User: The target is a diguanylate cyclase from an unclassified Gemmatimonadota bacterium.

Target sequence: MTRSRCIYLDIDHFKQYNDKNGHAEGDAVLVKMARFLMRHVRAEEAVVRVGDDEFLVVLCNSDEDQTEHVVARLSAAAPTSAPVPFSMGWAARRNGETFENTVVRADHQLLAVRVDERRDLQKRRKKARPR

Starting minibinder sequence: MLIFKFKNLDGYVLEIFMDENGKLEEPKGADSKLKDDYLEVGEKIIKAGEEIYKKAYSSKDSKEKKRDEIFKELIKAFFEILDEIFGDDQ

Modelled complex:
């Protein structure tokens, strides 16, 4: 079944990154993140920044297999090519649902995406910490 | 600072940027190869941005507050435009 779908992405710990490195470096990361996404999505897939550290990939008239291919492509590229750790989730637009509400549902589905250790050291330590 | 990017069949994008003053820049990379629906989104968001910018420019708010309001209103307009153009399931 074809439906419009949204992939929602959120940069992990972006506030901490800005606090440590300054807003100029944060802005550069946002540009690099947008370029990473643009390199790995197709022409019919729009990339939009929708918040301070939040991105959206819009897939209009897609099916679940097409969406899974985009997610797989981003996940496969992220370890070597993503500028920073990020999480992503996705949802299919429901009949009569607004895109904004579809994004809210995608946000509830966020899963961390693996990035090379040189870019993901803080995140791996937090996942391994004891109670 | 990047707000919107659309990728055409040849890998080109319609890029819509907001500058450091919160003004929406004209699109770059717009060409006839961009899918018509995304061209329509781009045209509509630029028209909406012109009105949003004019309203914010006449305000006496700080630069940071103006930027935040412009960004919030652009994103709201973007979702409304998406709902208009891509919103039906038939």

Expert: All structures and binding effects here are a model's predictions, presumably reasonable but never measured.

User: What does I3V do in the binder's first strand?

Expert: Predicted binding is reduced. Ile3 forms a backbone hydrogen bond with the target's Arg49, whereas the valine candidate has no reliable placement. That bond needs no particular side chain, so the contacts leave the loss unexplained.

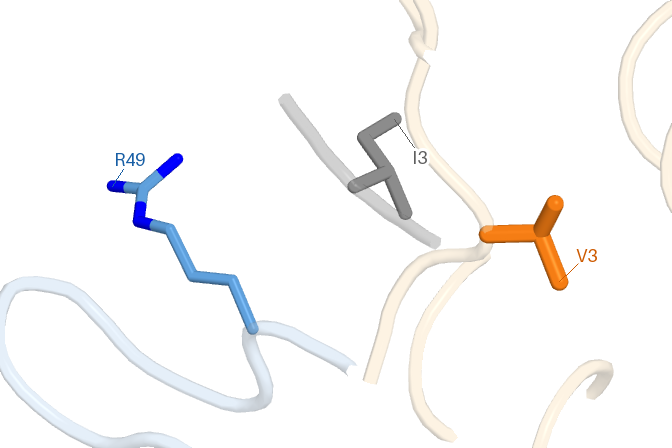
I3V on the earlier design's pose beside Arg49, with the old side chain gray, the new one orange and target residues blue. In every panel, a dashed line is a polar contact in that particular model; the discussion ignores those that don't recur across predictions.

User: What about L82D, in the second helix?

Expert: The modelled interaction gets much weaker. Leu82 rests against the target's Val58 and Phe99, and with aspartate no convincing complex forms. Burying a charge on this nonpolar patch is probably costly.

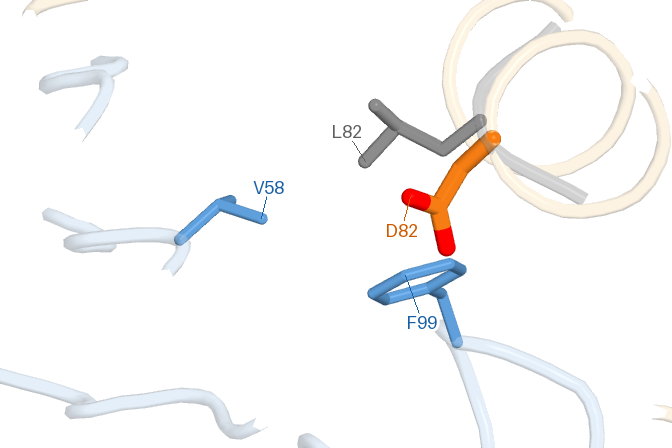
L82D on the earlier pose, with target Val58 and Phe99.

User: And F86L, in the loop after that helix?

Expert: It underperforms in silico. Phe86 touches the target's Cys60 and Phe99; leucine keeps Phe99 but trades Cys60 for Ser4 and Arg93. The binder's Tyr38 also loses target Glu44, although its Asp83 gains a salt bridge to Arg93. An aromatic ring may fit here better.

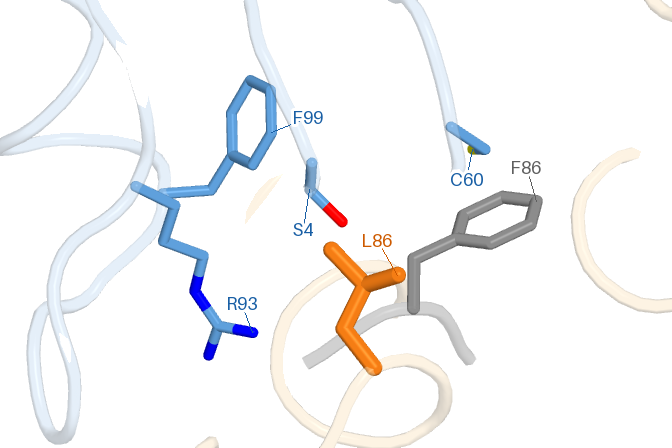
F86L with target Ser4, Cys60, Arg93 and Phe99.

User: How do L9W, D83Q and D89Y fare together?

Expert: This is a far poorer predicted binder, with no dependable docking. Before, first-strand Leu9 touches target Ala43, helical Asp83 meets Thr98 and hydrogen-bonds to Phe99's backbone, and loop residue Asp89 has no stable partner. Added bulk or lost negative charge could be responsible.

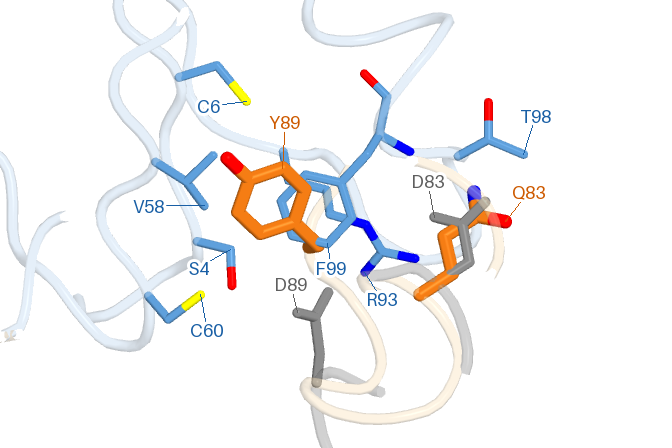
D89Y and D83Q on the earlier pose, with target residues including Arg93, Thr98 and Phe99.

User: Suppose we combine K5H, F79Y and F86Y.

Expert: Predicted binding is improved, and this becomes the working design. Like lysine, His5 touches target Met38 and pairs with Val47's backbone, though it no longer packs against Val47. Tyr79 keeps the target's Phe99, Glu100 and Val103 but drops Leu56. Tyr86 keeps Cys60, leaves Phe99 and adds a hydrogen bond from its backbone to Arg93. Both tyrosines preserve aromatic packing, but no single substitution can take the credit.

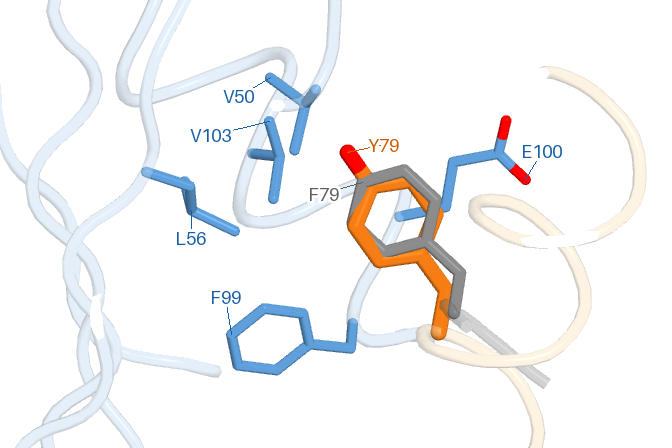
F79Y with target Val50, Leu56, Phe99, Glu100 and Val103.

User: What happens with I3S?

Expert: The modelled interaction gets weaker. Serine preserves the backbone bond to target Arg49, but the binder's Met1 stops leaning on that arginine. Since valine also falls short, isoleucine's particular shape may help position the strand.

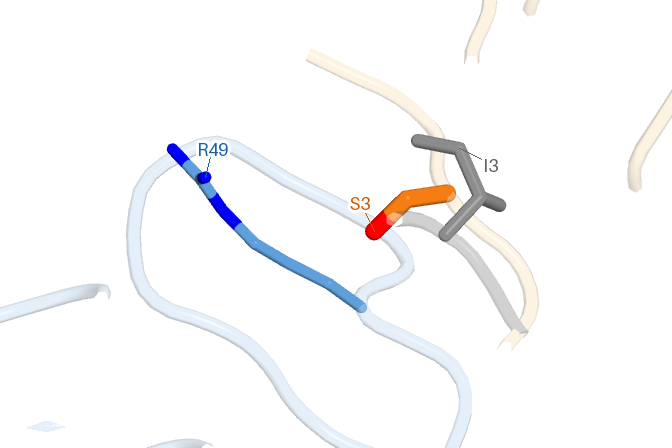
I3S beside target Arg49.

User: And Y79K?

Expert: Predicted binding is sharply reduced, and the candidate cannot be placed with confidence. Tyr79 covers the target's Phe99, Glu100 and Val103. Lysine could in principle pair with the glutamate, but this surface seems to need a broad ring more.

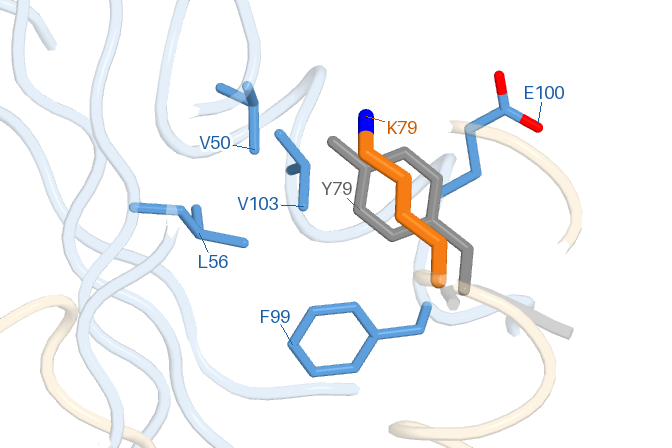
Y79K on the earlier pose, with target residues including Phe99, Glu100 and Val103.

User: What does N8M do in the first strand?

Expert: It outperforms the working design in silico and replaces it. Asn8 only grazes target Ala43, and methionine merely brushes Ala43 and Glu44. Nearby, the binder's His5 gains a hydrogen bond to Val47's backbone and its Lys7 packs against Val41 and Arg42, so the benefit may be indirect.

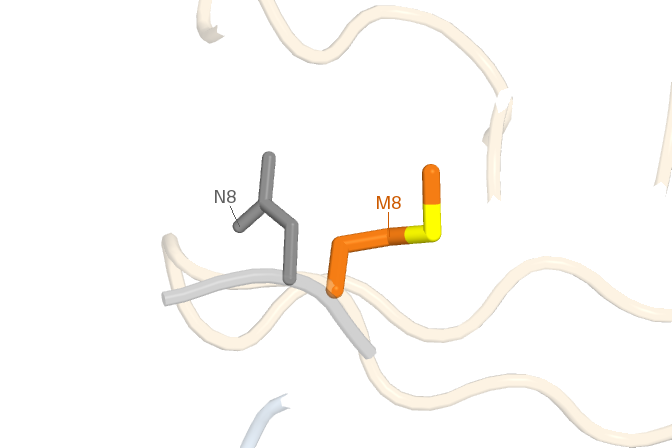
N8M, with no target residue near enough to draw.

User: How about M8G, F71H and G87P?

Expert: The result is a better predicted binder, so all three are carried forward. In the second helix, Phe71 lies against the target's Val50 and Gly51; histidine touches Arg49 and Gly51 and hydrogen-bonds to Arg49's backbone, which a phenyl ring cannot do. Gly8 still skims Ala43, and Pro87, like glycine, skims Arg93. The binder's Tyr38 also gains a bond to Glu44's backbone. Histidine is a plausible contributor, but its effect is not isolated.

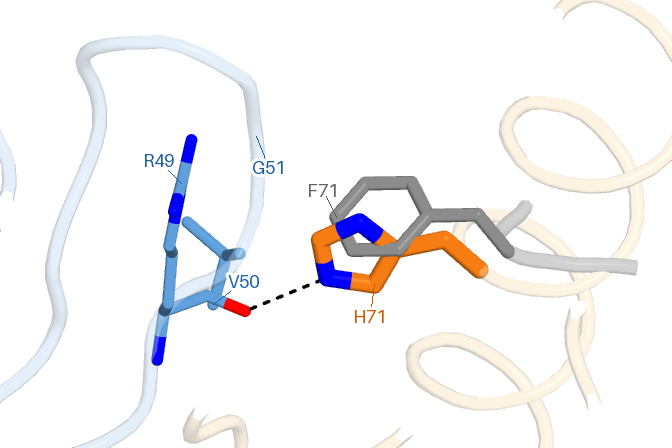
F71H with target Arg49, Val50 and Gly51.

User: What comes of I3L, Y38N and D88P?

Expert: The modelled interaction gets far weaker, and the binder shifts. Leu3 still bonds to target Arg49, but no longer backbone to backbone, and His5 loses its pairing with Val47. In the first helix, Asn38 gives up tyrosine's hold on Glu44. In the tail, Pro88 touches Arg93, Gly96 and Glu97, losing aspartate's contact with Asn95 and bond to Gly96's backbone. Disrupted strand pairing may explain much of the drop.

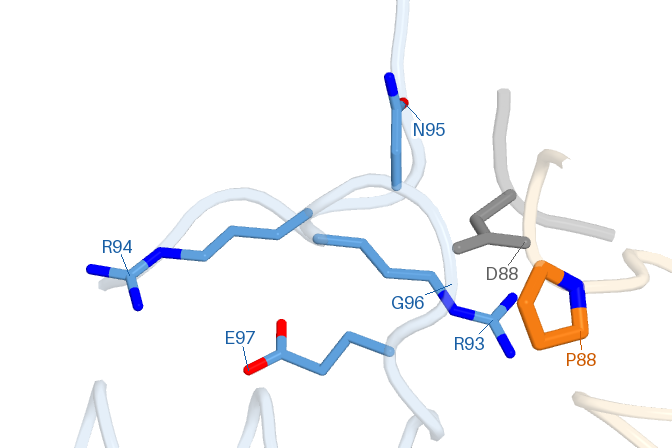
D88P with target Arg93 through Glu97.

User: And H5I with Y38H and I75W?

Expert: This candidate underperforms heavily in silico, with no trustworthy arrangement on the target. Beforehand, His5 engages target Met38 and Val47, the binder's Tyr38 holds Glu44, and second-helix Ile75 sits against Val50. Tryptophan might crowd that site, though the three effects cannot be separated.

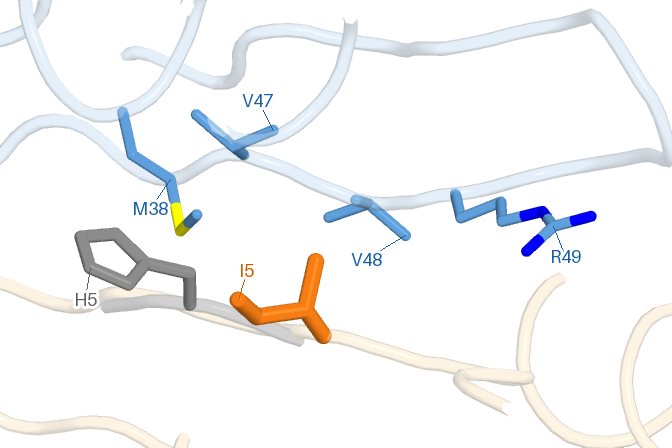
H5I on the earlier pose, with target Met38, Val47, Val48 and Arg49.

User: What if we make F4H, E15Q and I75V?

Expert: Predicted binding is greatly reduced. Phe4 packs against target Val48, while histidine finds no lasting partner. Second-strand Gln15 loses glutamate's faint touch on target Met38, and Val75 retains Val50. The binder moves, breaking Ile3's pairing with Arg49. Losing Phe4's nonpolar anchor is a likely, though unproven, cause.

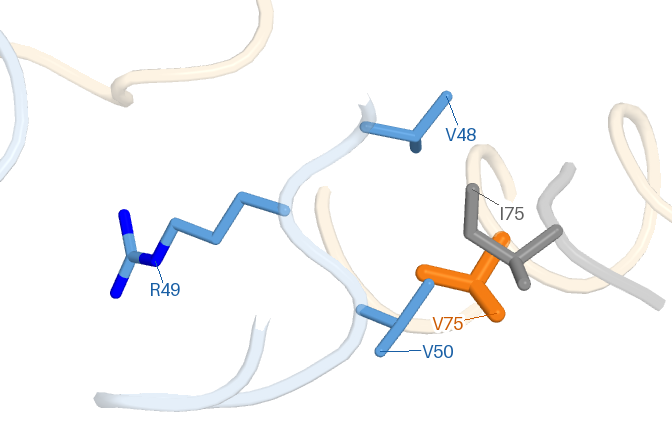
I75V with target Val48, Arg49 and Val50.

User: What is the effect of F6H?

Expert: It gives a poorer predicted binder. First-strand Phe6 presses on target Ala46, whereas histidine only brushes Ala43, Glu45 and Ala46. The binder's Lys7 also loses its bonds to the backbone of Met38 and Val41. The larger, less polar ring probably seats this stretch better.

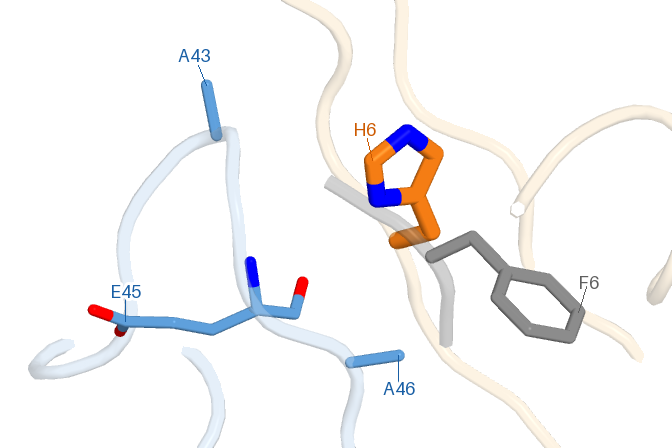
F6H with target Ala43, Glu45 and Ala46.

User: How do L2N, K35Y and F78A turn out?

Expert: The modelled interaction gets considerably weaker, leaving the binder's position uncertain. In the working design, first-strand Leu2 touches target Met38, loop residue Lys35 meets Glu44, and helical Phe78 covers Val48 and Val58. Asparagine and alanine both remove nonpolar surface, which could matter, but so could the lost lysine.

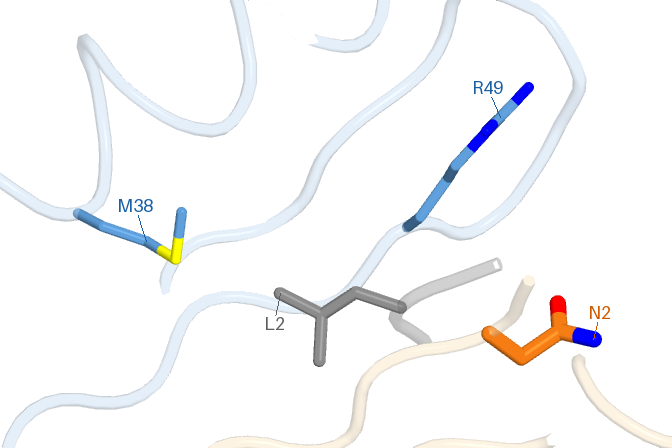
L2N on the earlier pose, with target Met38 and Arg49.

User: What about I3K, L9E and D88E?

Expert: Predicted binding is strongly reduced. Lys3 keeps the backbone bond to target Arg49, and Glu9, like leucine, hardly reaches Ala43. Glu88 leaves the target's Asn95 and Gly96 for a salt bridge with Arg3, hydrogen bonds with Ser4 and contact with Arg93. Meanwhile the binder's Met1 and Leu2 lose their packing on Arg49 and Met38, which may outweigh the new polar contacts.

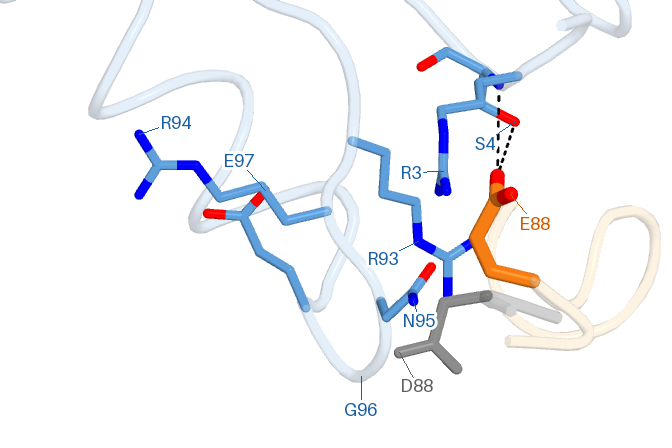
D88E with target Arg3, Ser4 and Arg93 through Glu97.

User: And I3L alone?

Expert: It is a much poorer predicted binder. Leucine again bonds to target Arg49 without isoleucine's backbone pairing. The binder's Met1 and Leu2 move to Asp27 and Val31, and His5 unpairs from Val47. This substitution thus suffices for the strand disruption seen alongside Y38N and D88P. With valine, serine and leucine each losing on their own, isoleucine's size and branching both seem to matter.

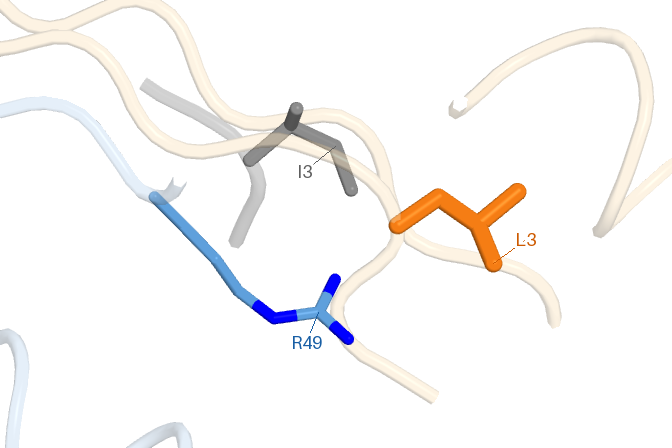
I3L beside target Arg49, with the old binder laid onto the new pose.

User: Which design is best overall?

Expert: The working design with K5H, N8G, F71H, F79Y, F86Y and G87P. It is a far better predicted binder than the start, with a confidently modelled interface.

Final sequence: MLIFHFKGLDGYVLEIFMDENGKLEEPKGADSKLKDDYLEVGEKIIKAGEEIYKKAYSSKDSKEKKRDEIHKELIKAFYEILDEIYPDDQ

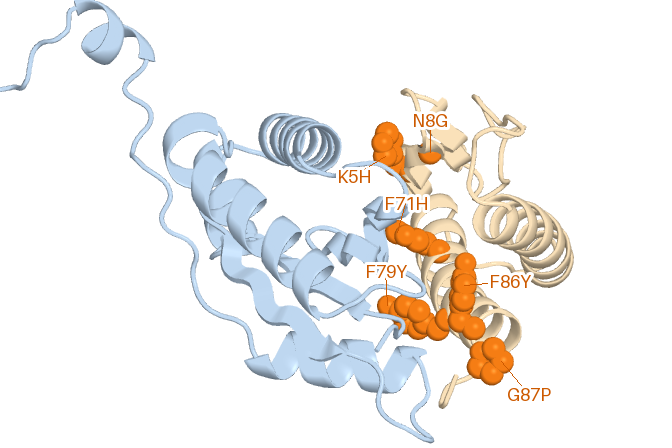
The final complex, target pale blue and binder pale orange, with side chains that differ from the start as orange spheres.

User: So what does this target want from a binder?

Expert: The predictions favor a strand paired with the target's Glu44 to Arg49 stretch through the backbones of binder residues 3, 5 and 7. They prefer isoleucine at 3 and nonpolar rings at 4 and 6, facing Val48 and Ala46, while position 8 needs no side chain.

The second helix supplies nonpolar cover: Ile75 on target Val50, Phe78 on Val48 and Val58, and an aromatic at 79 with Leu82 around Phe99. An aromatic at 86 suits Cys60. The best design also places the binder's Tyr38 at Glu44, His71 at Arg49, Asp83 at Arg93 and Asp88 at Gly96, though these are never tested singly.

For predicted binding, avoid charges at 79 and 82, histidine at 6, leucine at 86 and even conservative substitutions of Ile3.